# Minibinder design against a bacterial Xre-family antitoxin

Target, the antitoxin component of a toxin-antitoxin system: MKRGIRPMTLAYKDESITFDMPGWYCDQSDESIHTGKDMKVSDRMLNLLKARSDGLLEPKEIRRIRKKLRVPQKTAGQVIGGGPRAFQKYESGDLLPSRAISSALILLDRDPKALTMLSQRQRRVEAEGKKGRRRRNAPMKPICRNVDQIKIRSTSSSETSSFRRS

Starting minibinder, 67 residues: SLREEFEEEMKKYGEFAIYKMLKEAAKEYGAEKELKELGMDDGKFRASPKHREIYLKMFEILFKKLN

Predicted starting complex, target first:
């Protein structure tokens, strides 16, 4: 077998895509082997199809909106949601955004000023986290429930798309 | 026949899409042991007549679980 690139077609619901699939291909047969990095290419293409079919933002659209908002990927994940590594994965195609993250980005695209509100909430949460480190433990807080424990930072759950039954 | 149904799904979706659907369905319907026994748990996709028969076997297993 030799290293090469050949067209492959994927389908999801009513949509399909043909893309260049890297792999080990045989010139004498239709056999092929796809591993590691090869599978990433096809998994990203499948995620792209799922995003299109389910009306979620695609990687390029997510990147465009983030750059319009003028925030780095880590900050976007902390302020908008998903965590500090989420936007790297959204923009590479390794992870589908949740409906909630996709909707938040659509709204921020129309009204970028709303990011300020999210940023202010996140800064407050981070300040309370640093203050709440308890190793020295001289808290000024009430003896009952700590109302400052409400975290505004939500981890966006990764949505796994359902495949059709066979 | 189940082979005919499998071949129709293969024509409709393509082999890689079927491979992914079988893996996801195995997780959903509690057939991960059978996935492993068939060697479909190594994170690789192989297009070959041998592996197509493996995918057909997995399809048949899932069909029986779904009725």
């Amino acid at each position: 077998m030799k290293r090469g690139i050949r067209p492959m077609t994927l389908a999801y619901k009513d949509e399909s895509i043909t893309f260049d699939m890297p792999g080990w291909y045989c010139d004498q047969s239709d056999e092929s082997i796809h591993t590691g990095k090869d599978m990433k290419v096809s998994d990203r293409m499948l995620n792209l199809l799922k995003a299109r079919s389910d009306g979620l933002l695609e990687p390029k659209e997510i990147r465009r909106i983030r750059k319009k908002l003028r925030v780095p990927q880590k900050t976007a994940g902390q302020v908008i949601g998903g965590g500090p590594r989420a936007f790297q994965k959204y923009e590479s195609g390794d992870l589908l955004p949740s409906r909630a993250i996709s909707s938040a980005l659509i709204l921020l695209d129309r009204d970028p000023k709303a990011l300020t509100m999210l940023s202010q909430r996140q800064r407050r949460v981070e300040a309370e986290g640093k203050k709440g480190r308890r190793r020295r433990n001289a808290p000024m807080k009430p003896i009952c429930r700590n109302v400052d424990q409400i975290k505004i930072r939500s981890t966006s759950s990764s949505e796994t798309s359902s495949f059709r039954r066979s | 026949s189940l082979r005919e149904e499998f071949e129709e799904e293969m024509k409709k979706y393509g082999e890689f899409a079927i491979y992914k659907m079988l893996k996801e369905a195995a997780k959903e319907y509690g057939a991960e042991k059978e996935l492993k026994e068939l060697g479909m748990d190594d994170g690789k996709f192989r297009a070959s007549p041998k592996h197509r028969e493996i995918y057909l076997k997995m399809f048949e297993i899932l069909f029986k679980k779904l009725n």

The target site combined strand residues (M8 to A11, S32 to H34), a helical face including M39, S42, D43 and L46, and loops, notably D30 to E31 and C144 to T155. All structures and binding outcomes here were computed rather than measured. Each trial mutated the running best binder, initially the starting design.

## Trial 1

Versus the running best, Y to W at position 13 with F to I at position 45 was predicted to bind worse. Neither design could be placed reliably on the target, so contacts could not explain the difference.

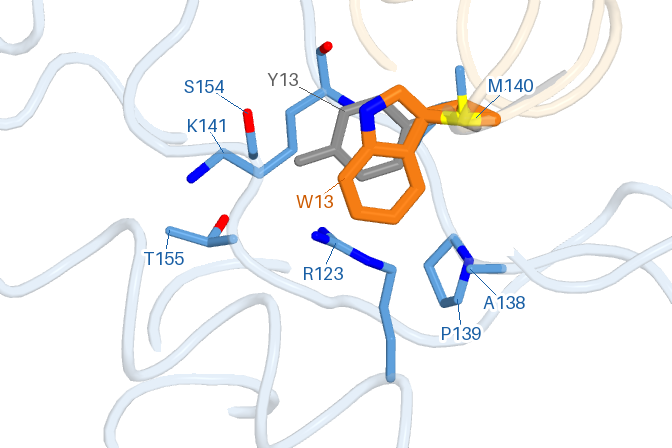
Y to W at position 13, with the old side chain gray, the new one orange, and target residues, including P139, M140 and K141, blue. These views use one predicted model apiece and draw its polar contacts as dashes; the text counts only contacts that most of the models share.

## Trial 2

F to T at position 45, compared with the running best, produced looser predicted binding. A strand in the binder traded an aromatic ring for a small polar group, but there was again no dependable complex to interpret.

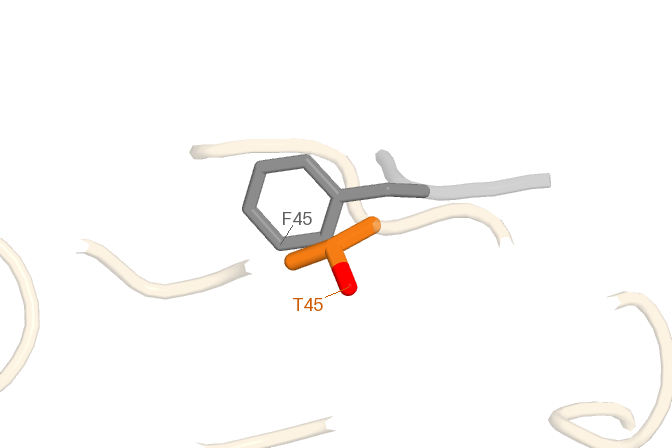
F to T at position 45, with no target residue near enough to draw.

## Trial 3

Taken together, A to Y at position 47 and F to Y at position 59 appeared to favor binding strongly in the prediction, and both were carried forward. A well-defined complex emerged, with the binder's strand residue Y47 resting against target D30 and forming a backbone hydrogen bond with target S32. Binder Y59, in helix 4, made no consistent contact. Strand pairing may have anchored the binder, though neither mutation could be credited alone.

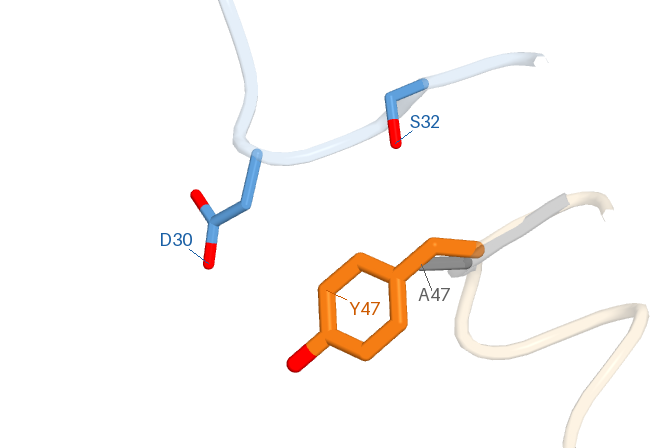
A to Y at position 47, beside target D30 and S32.

## Trial 4

Versus the running best, Y to Q at position 59 was predicted to bind far worse. The binder's placement became uncertain even though the tyrosine had no lasting target contact. Its ring may have supported the binder's own fold.

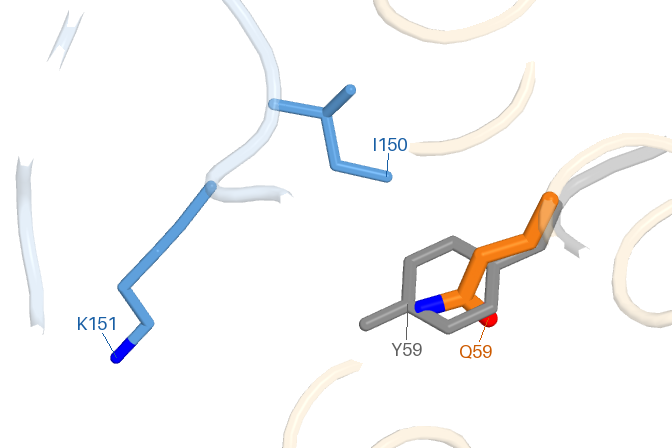
Y to Q at position 59, near target I150 and K151.

## Trial 5

E to Y at position 28, Y to W at position 29 and F to E at position 63 produced much looser predicted binding. Binder E28 had formed a salt bridge with target R165, while Y29 had only grazed the target and F63 had no regular partner there. No reliable complex remained, perhaps because the bridge was gone or the new charge disturbed helix 4.

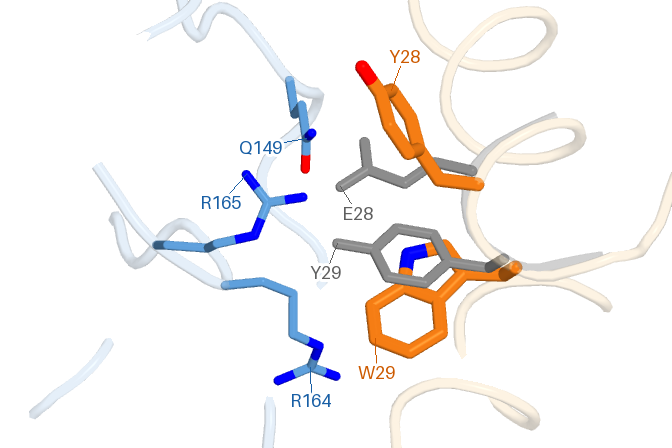
E to Y at position 28 and Y to W at position 29, near target Q149 and R165.

## Trial 6

As a set, F to E at position 16, K to Y at position 20 and E to D at position 24 appeared to disfavor modelled binding strongly. Binder F16 had covered target L10, M39, S42, D43 and L46, and binder K20 had formed a salt bridge with that same D43. Adding an acid near this aspartate while removing its positive partner plausibly explained why the binder no longer docked convincingly.

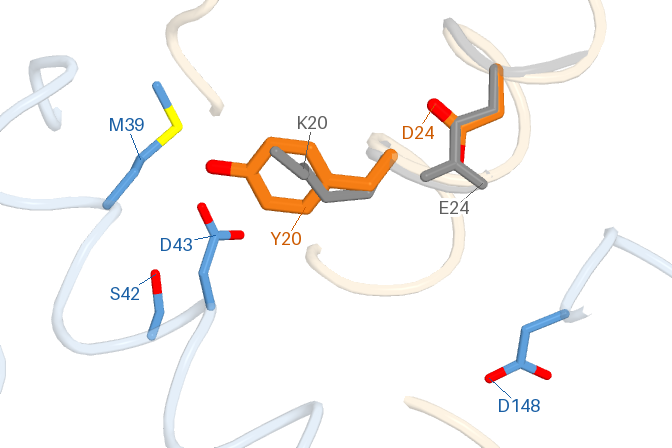
E to D at position 24 and K to Y at position 20, near target D43 and D148.

## Trial 7

Versus the running best, E to Y at position 9 was predicted to bind better and was kept. The glutamate in helix 1 had only brushed target K151, whereas tyrosine hydrogen-bonded to its backbone, probably helped by greater reach and a hydroxyl donor. Binder E5 also gained packing and a salt bridge with target R153.

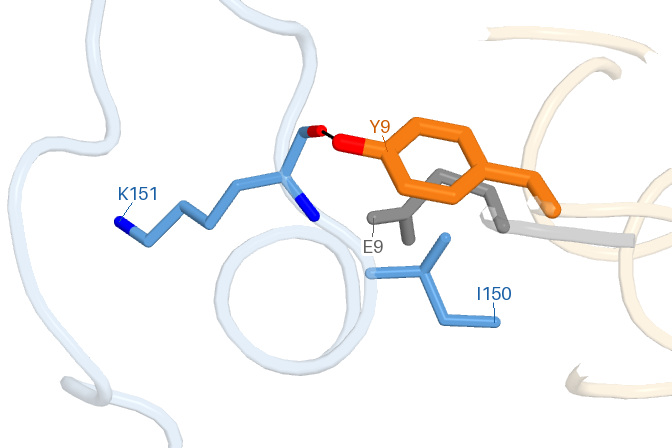
E to Y at position 9, beside target I150 and K151.

## Trial 8

E to Q at position 24 with F to Y at position 45 produced much looser computed binding. Binder Q24 made only marginal contact with target V147. Binder Y45 kept the backbone bond to target H34 and the contact with M39 but stopped packing against H34, and backbone bonds to target A11 and G36 disappeared elsewhere. The added hydroxyl may have fitted poorly, although it was not tested alone.

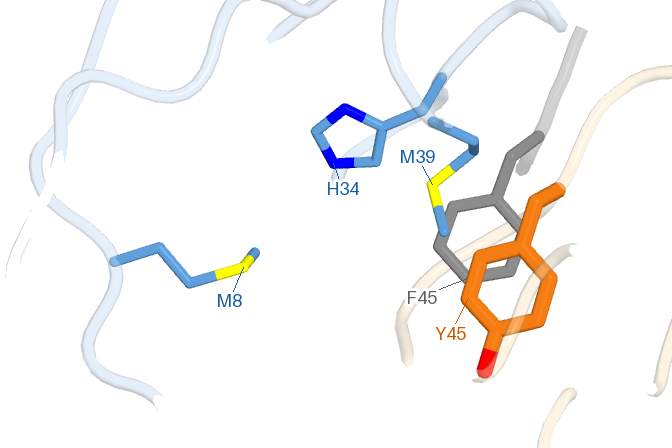
F to Y at position 45, among target M8, H34 and M39.

## Trial 9

Together, E to F at position 24, E to D at position 28 and Y to M at position 59 appeared to disfavor predicted binding strongly. In the running best, binder E28 had formed a salt bridge with target R145, and binder Y59 had leaned on target I152. Shortening the acid and removing the ring may have weakened both, but the variant's placement was too uncertain to tell.

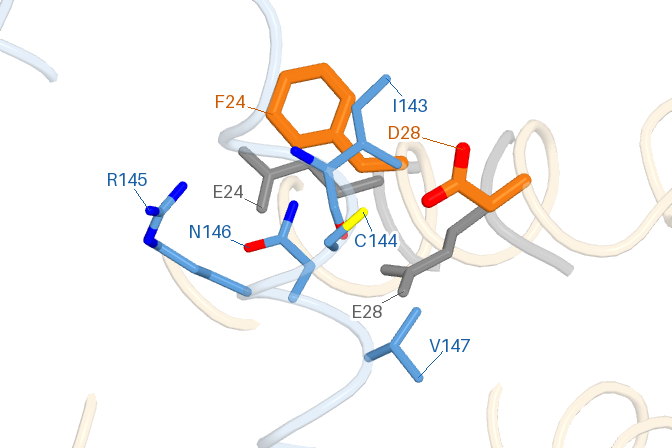
E to D at position 28 and E to F at position 24, along target I143 to V147.

## Trial 10

Versus the running best, Y to I at position 13 with L to V at position 62 was predicted to bind far worse. Binder Y13 had made a backbone bond with target A11 and packed against target Y12 and I150; isoleucine merely skimmed the target strand. Binder V62 lost leucine's contact with target I152, and the binder shifted. Both smaller side chains probably fell short of the long target loop.

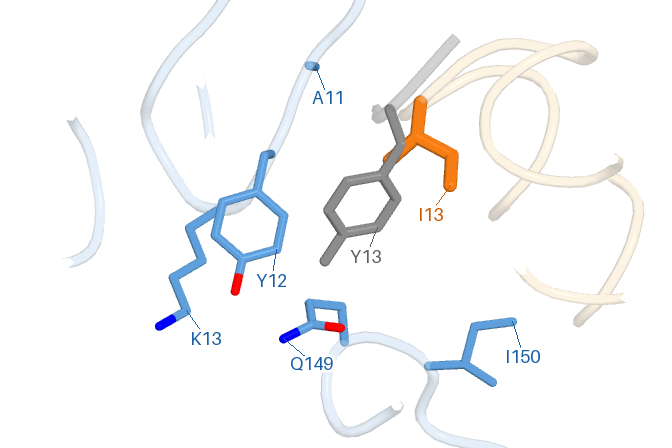
Y to I at position 13, near target A11, Y12 and I150.

## Trial 11

F to G at position 16, K to G at position 20 and P to I at position 49 produced much looser modelled binding, with no trustworthy arrangement of the chains. The glycines removed side chains that had gripped the target helix around D43 and may also have destabilized binder helix 2. Binder P49 had rested on target E31, but its share of the loss was unclear.

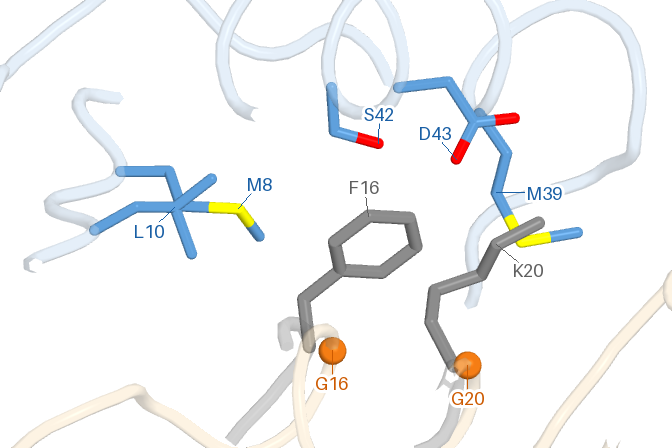
F to G at position 16 and K to G at position 20, near target L10, M39 and D43.

## Trial 12

In combination, M to F at position 21, Y to W at position 29 and K to N at position 44 appeared to disfavor computed binding strongly. Binder M21 had lain against target I150 and I152, and binder K44 against target I33. A rigid ring may not have fitted where flexible methionine did, but no credible complex remained to show it.

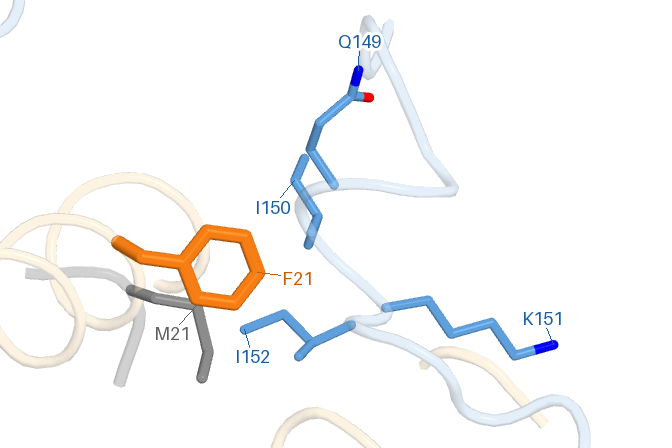
M to F at position 21, beside target I150 and I152.

## Trial 13

Versus the running best, the variant with F to Y at position 16, E to K at position 28 and Y to L at position 47 was predicted to bind better. All three were carried forward. Binder Y16 preserved the ring's packing and added hydrogen bonds to target S42 and D43, a plausible source of the gain on this partly polar surface, though not an isolated one.

Binder K28 gave up the salt bridge to target R145, and binder L47 lost contact with target D30 while keeping the backbone bond to S32. Elsewhere, packing was gained on target A11, L46 and Q149 and lost on Y12 and R153, and the backbone bond to target G36 disappeared.

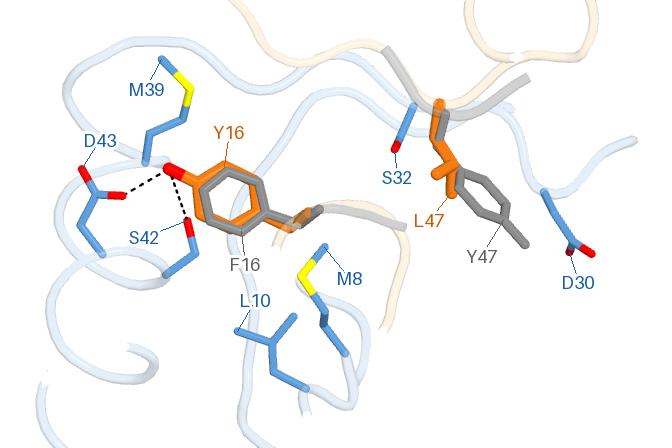
F to Y at position 16 and Y to L at position 47, with target D30, S32, S42 and D43.

## Trial 14

Y to E at position 13 with A to R at position 17 produced much looser predicted binding. Binder E13 lost the backbone bond to target A11 and the packing on Q149 and I150. Binder R17 reached target Y12, but binder K20 came away from target L46. The new contact apparently could not offset these losses.

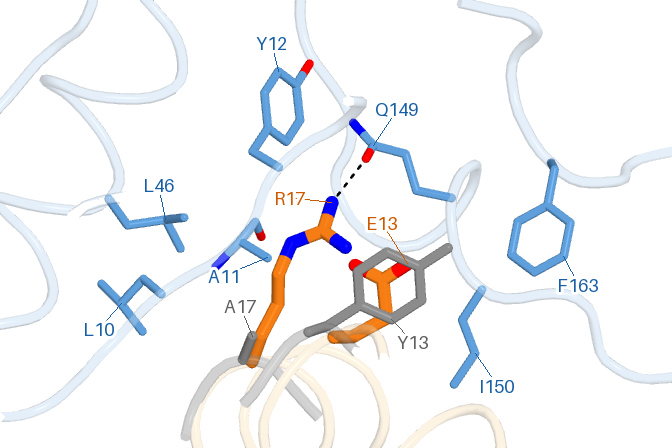
Y to E at position 13 and A to R at position 17, near target A11, Y12 and I150.

## Trial 15

Taken on its own, G to L at position 14 appeared to disfavor modelled binding strongly. This loop glycine had sat lightly against target T9 and L10, and with leucine the binder found no clear seat. The turn probably needed glycine's small size or backbone freedom.

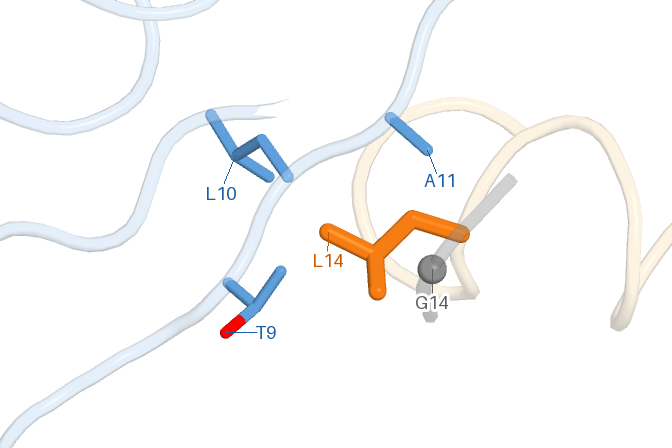
G to L at position 14, beside target T9, L10 and A11.

## Trial 16

Versus the running best, Y to E at position 29 was predicted to bind about equally well and was not kept. It removed a hydrogen bond to the backbone of target C144 and packing on target V147, suggesting that these contacts contributed little.

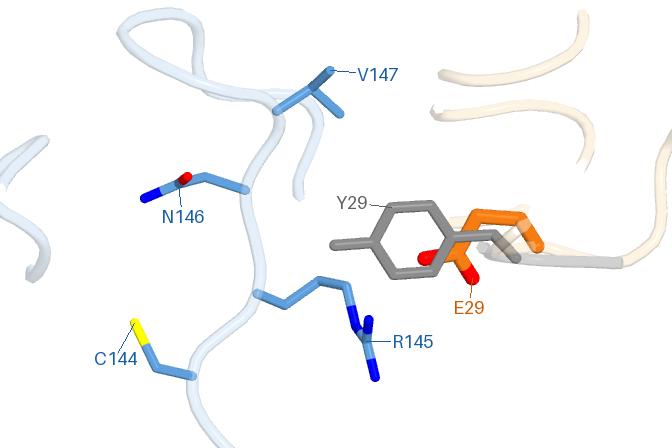
Y to E at position 29, near target C144 and V147.

## Trial 17

L to R at position 47, F to N at position 63 and N to L at position 67 produced roughly equivalent predicted binding, so the running best stood. Binder R47 retained the bond to target S32, as a backbone interaction can with different side chains. Binder N63 still touched target I152 and bonded to the backbone of target R153, perhaps replacing the bond lost at position 67.

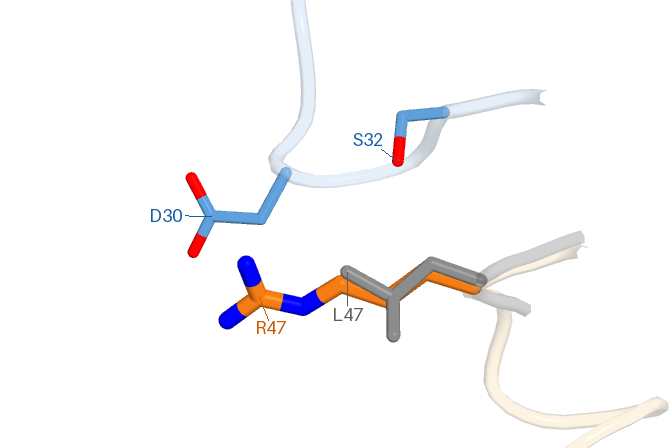
L to R at position 47, beside target D30 and S32.

## Trial 18

Taken together, M to V at position 21, F to W at position 63 and N to H at position 67 appeared about binding-neutral in the prediction and were not adopted. The binder shifted, loosening or losing contacts along the target loop at V147, I150, I152 and R153. Binder Y16 gained packing on target L46, but the contacts did not fully explain the tolerance.

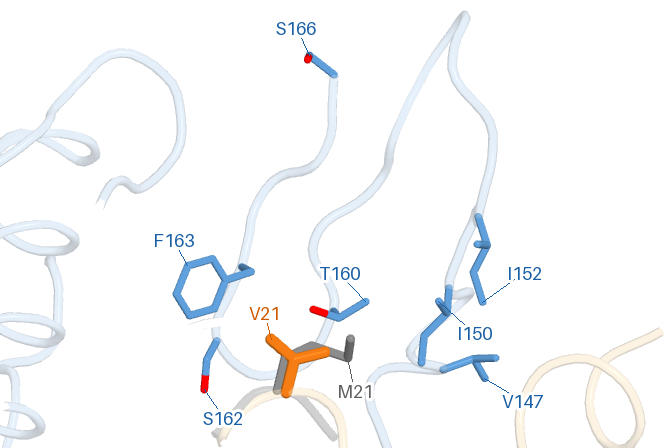
M to V at position 21, near target V147, I150 and I152.

## The best design

The design from trial 13 ranked best overall: SLREEFEEYMKKYGEYAIYKMLKEAAKKYGAEKELKELGMDDGKFRLSPKHREIYLKMYEILFKKLN

It differed from the start in carrying Y9, Y16, K28, L47 and Y59, and was predicted to bind far better, with a confidently modelled interface.

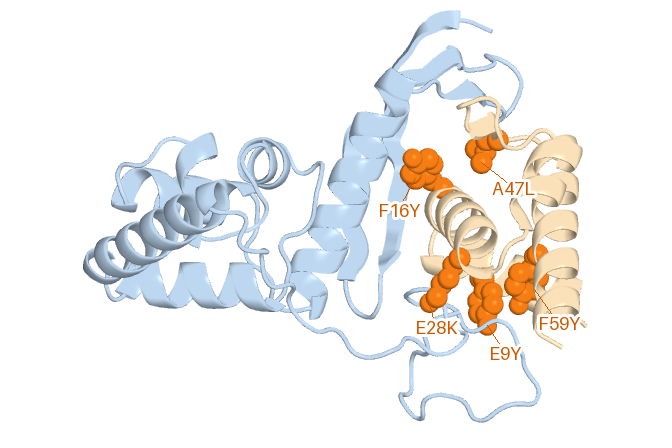
The whole final complex, with the target pale blue, the binder pale orange, and side chains that differ from the start as orange spheres.

## What this target wants from a binder

The predictions favored an aromatic ring at binder position 16 against target L10 and M39, with tyrosine also bonding to target S42 and D43, and a positive residue at 20 to pair with D43. They favored tyrosines at 9 and 13, both against target I150 in the final complex, and glycine at 14. The binder strand paired with target S32 and H34, doing best with phenylalanine at 45, while 47 kept its backbone bond as tyrosine, leucine or arginine. Tyrosine was preferred at 59, possibly to support the fold.

Contacts from binder positions 21, 29, 63 and 67 to the long target loop seemed more negotiable. The predictions argued directly against leucine at 14, threonine at 45 and glutamine at 59. They also disfavored removing the rings at 13 and 16 or the charge at 20, although that evidence came only from combined mutations.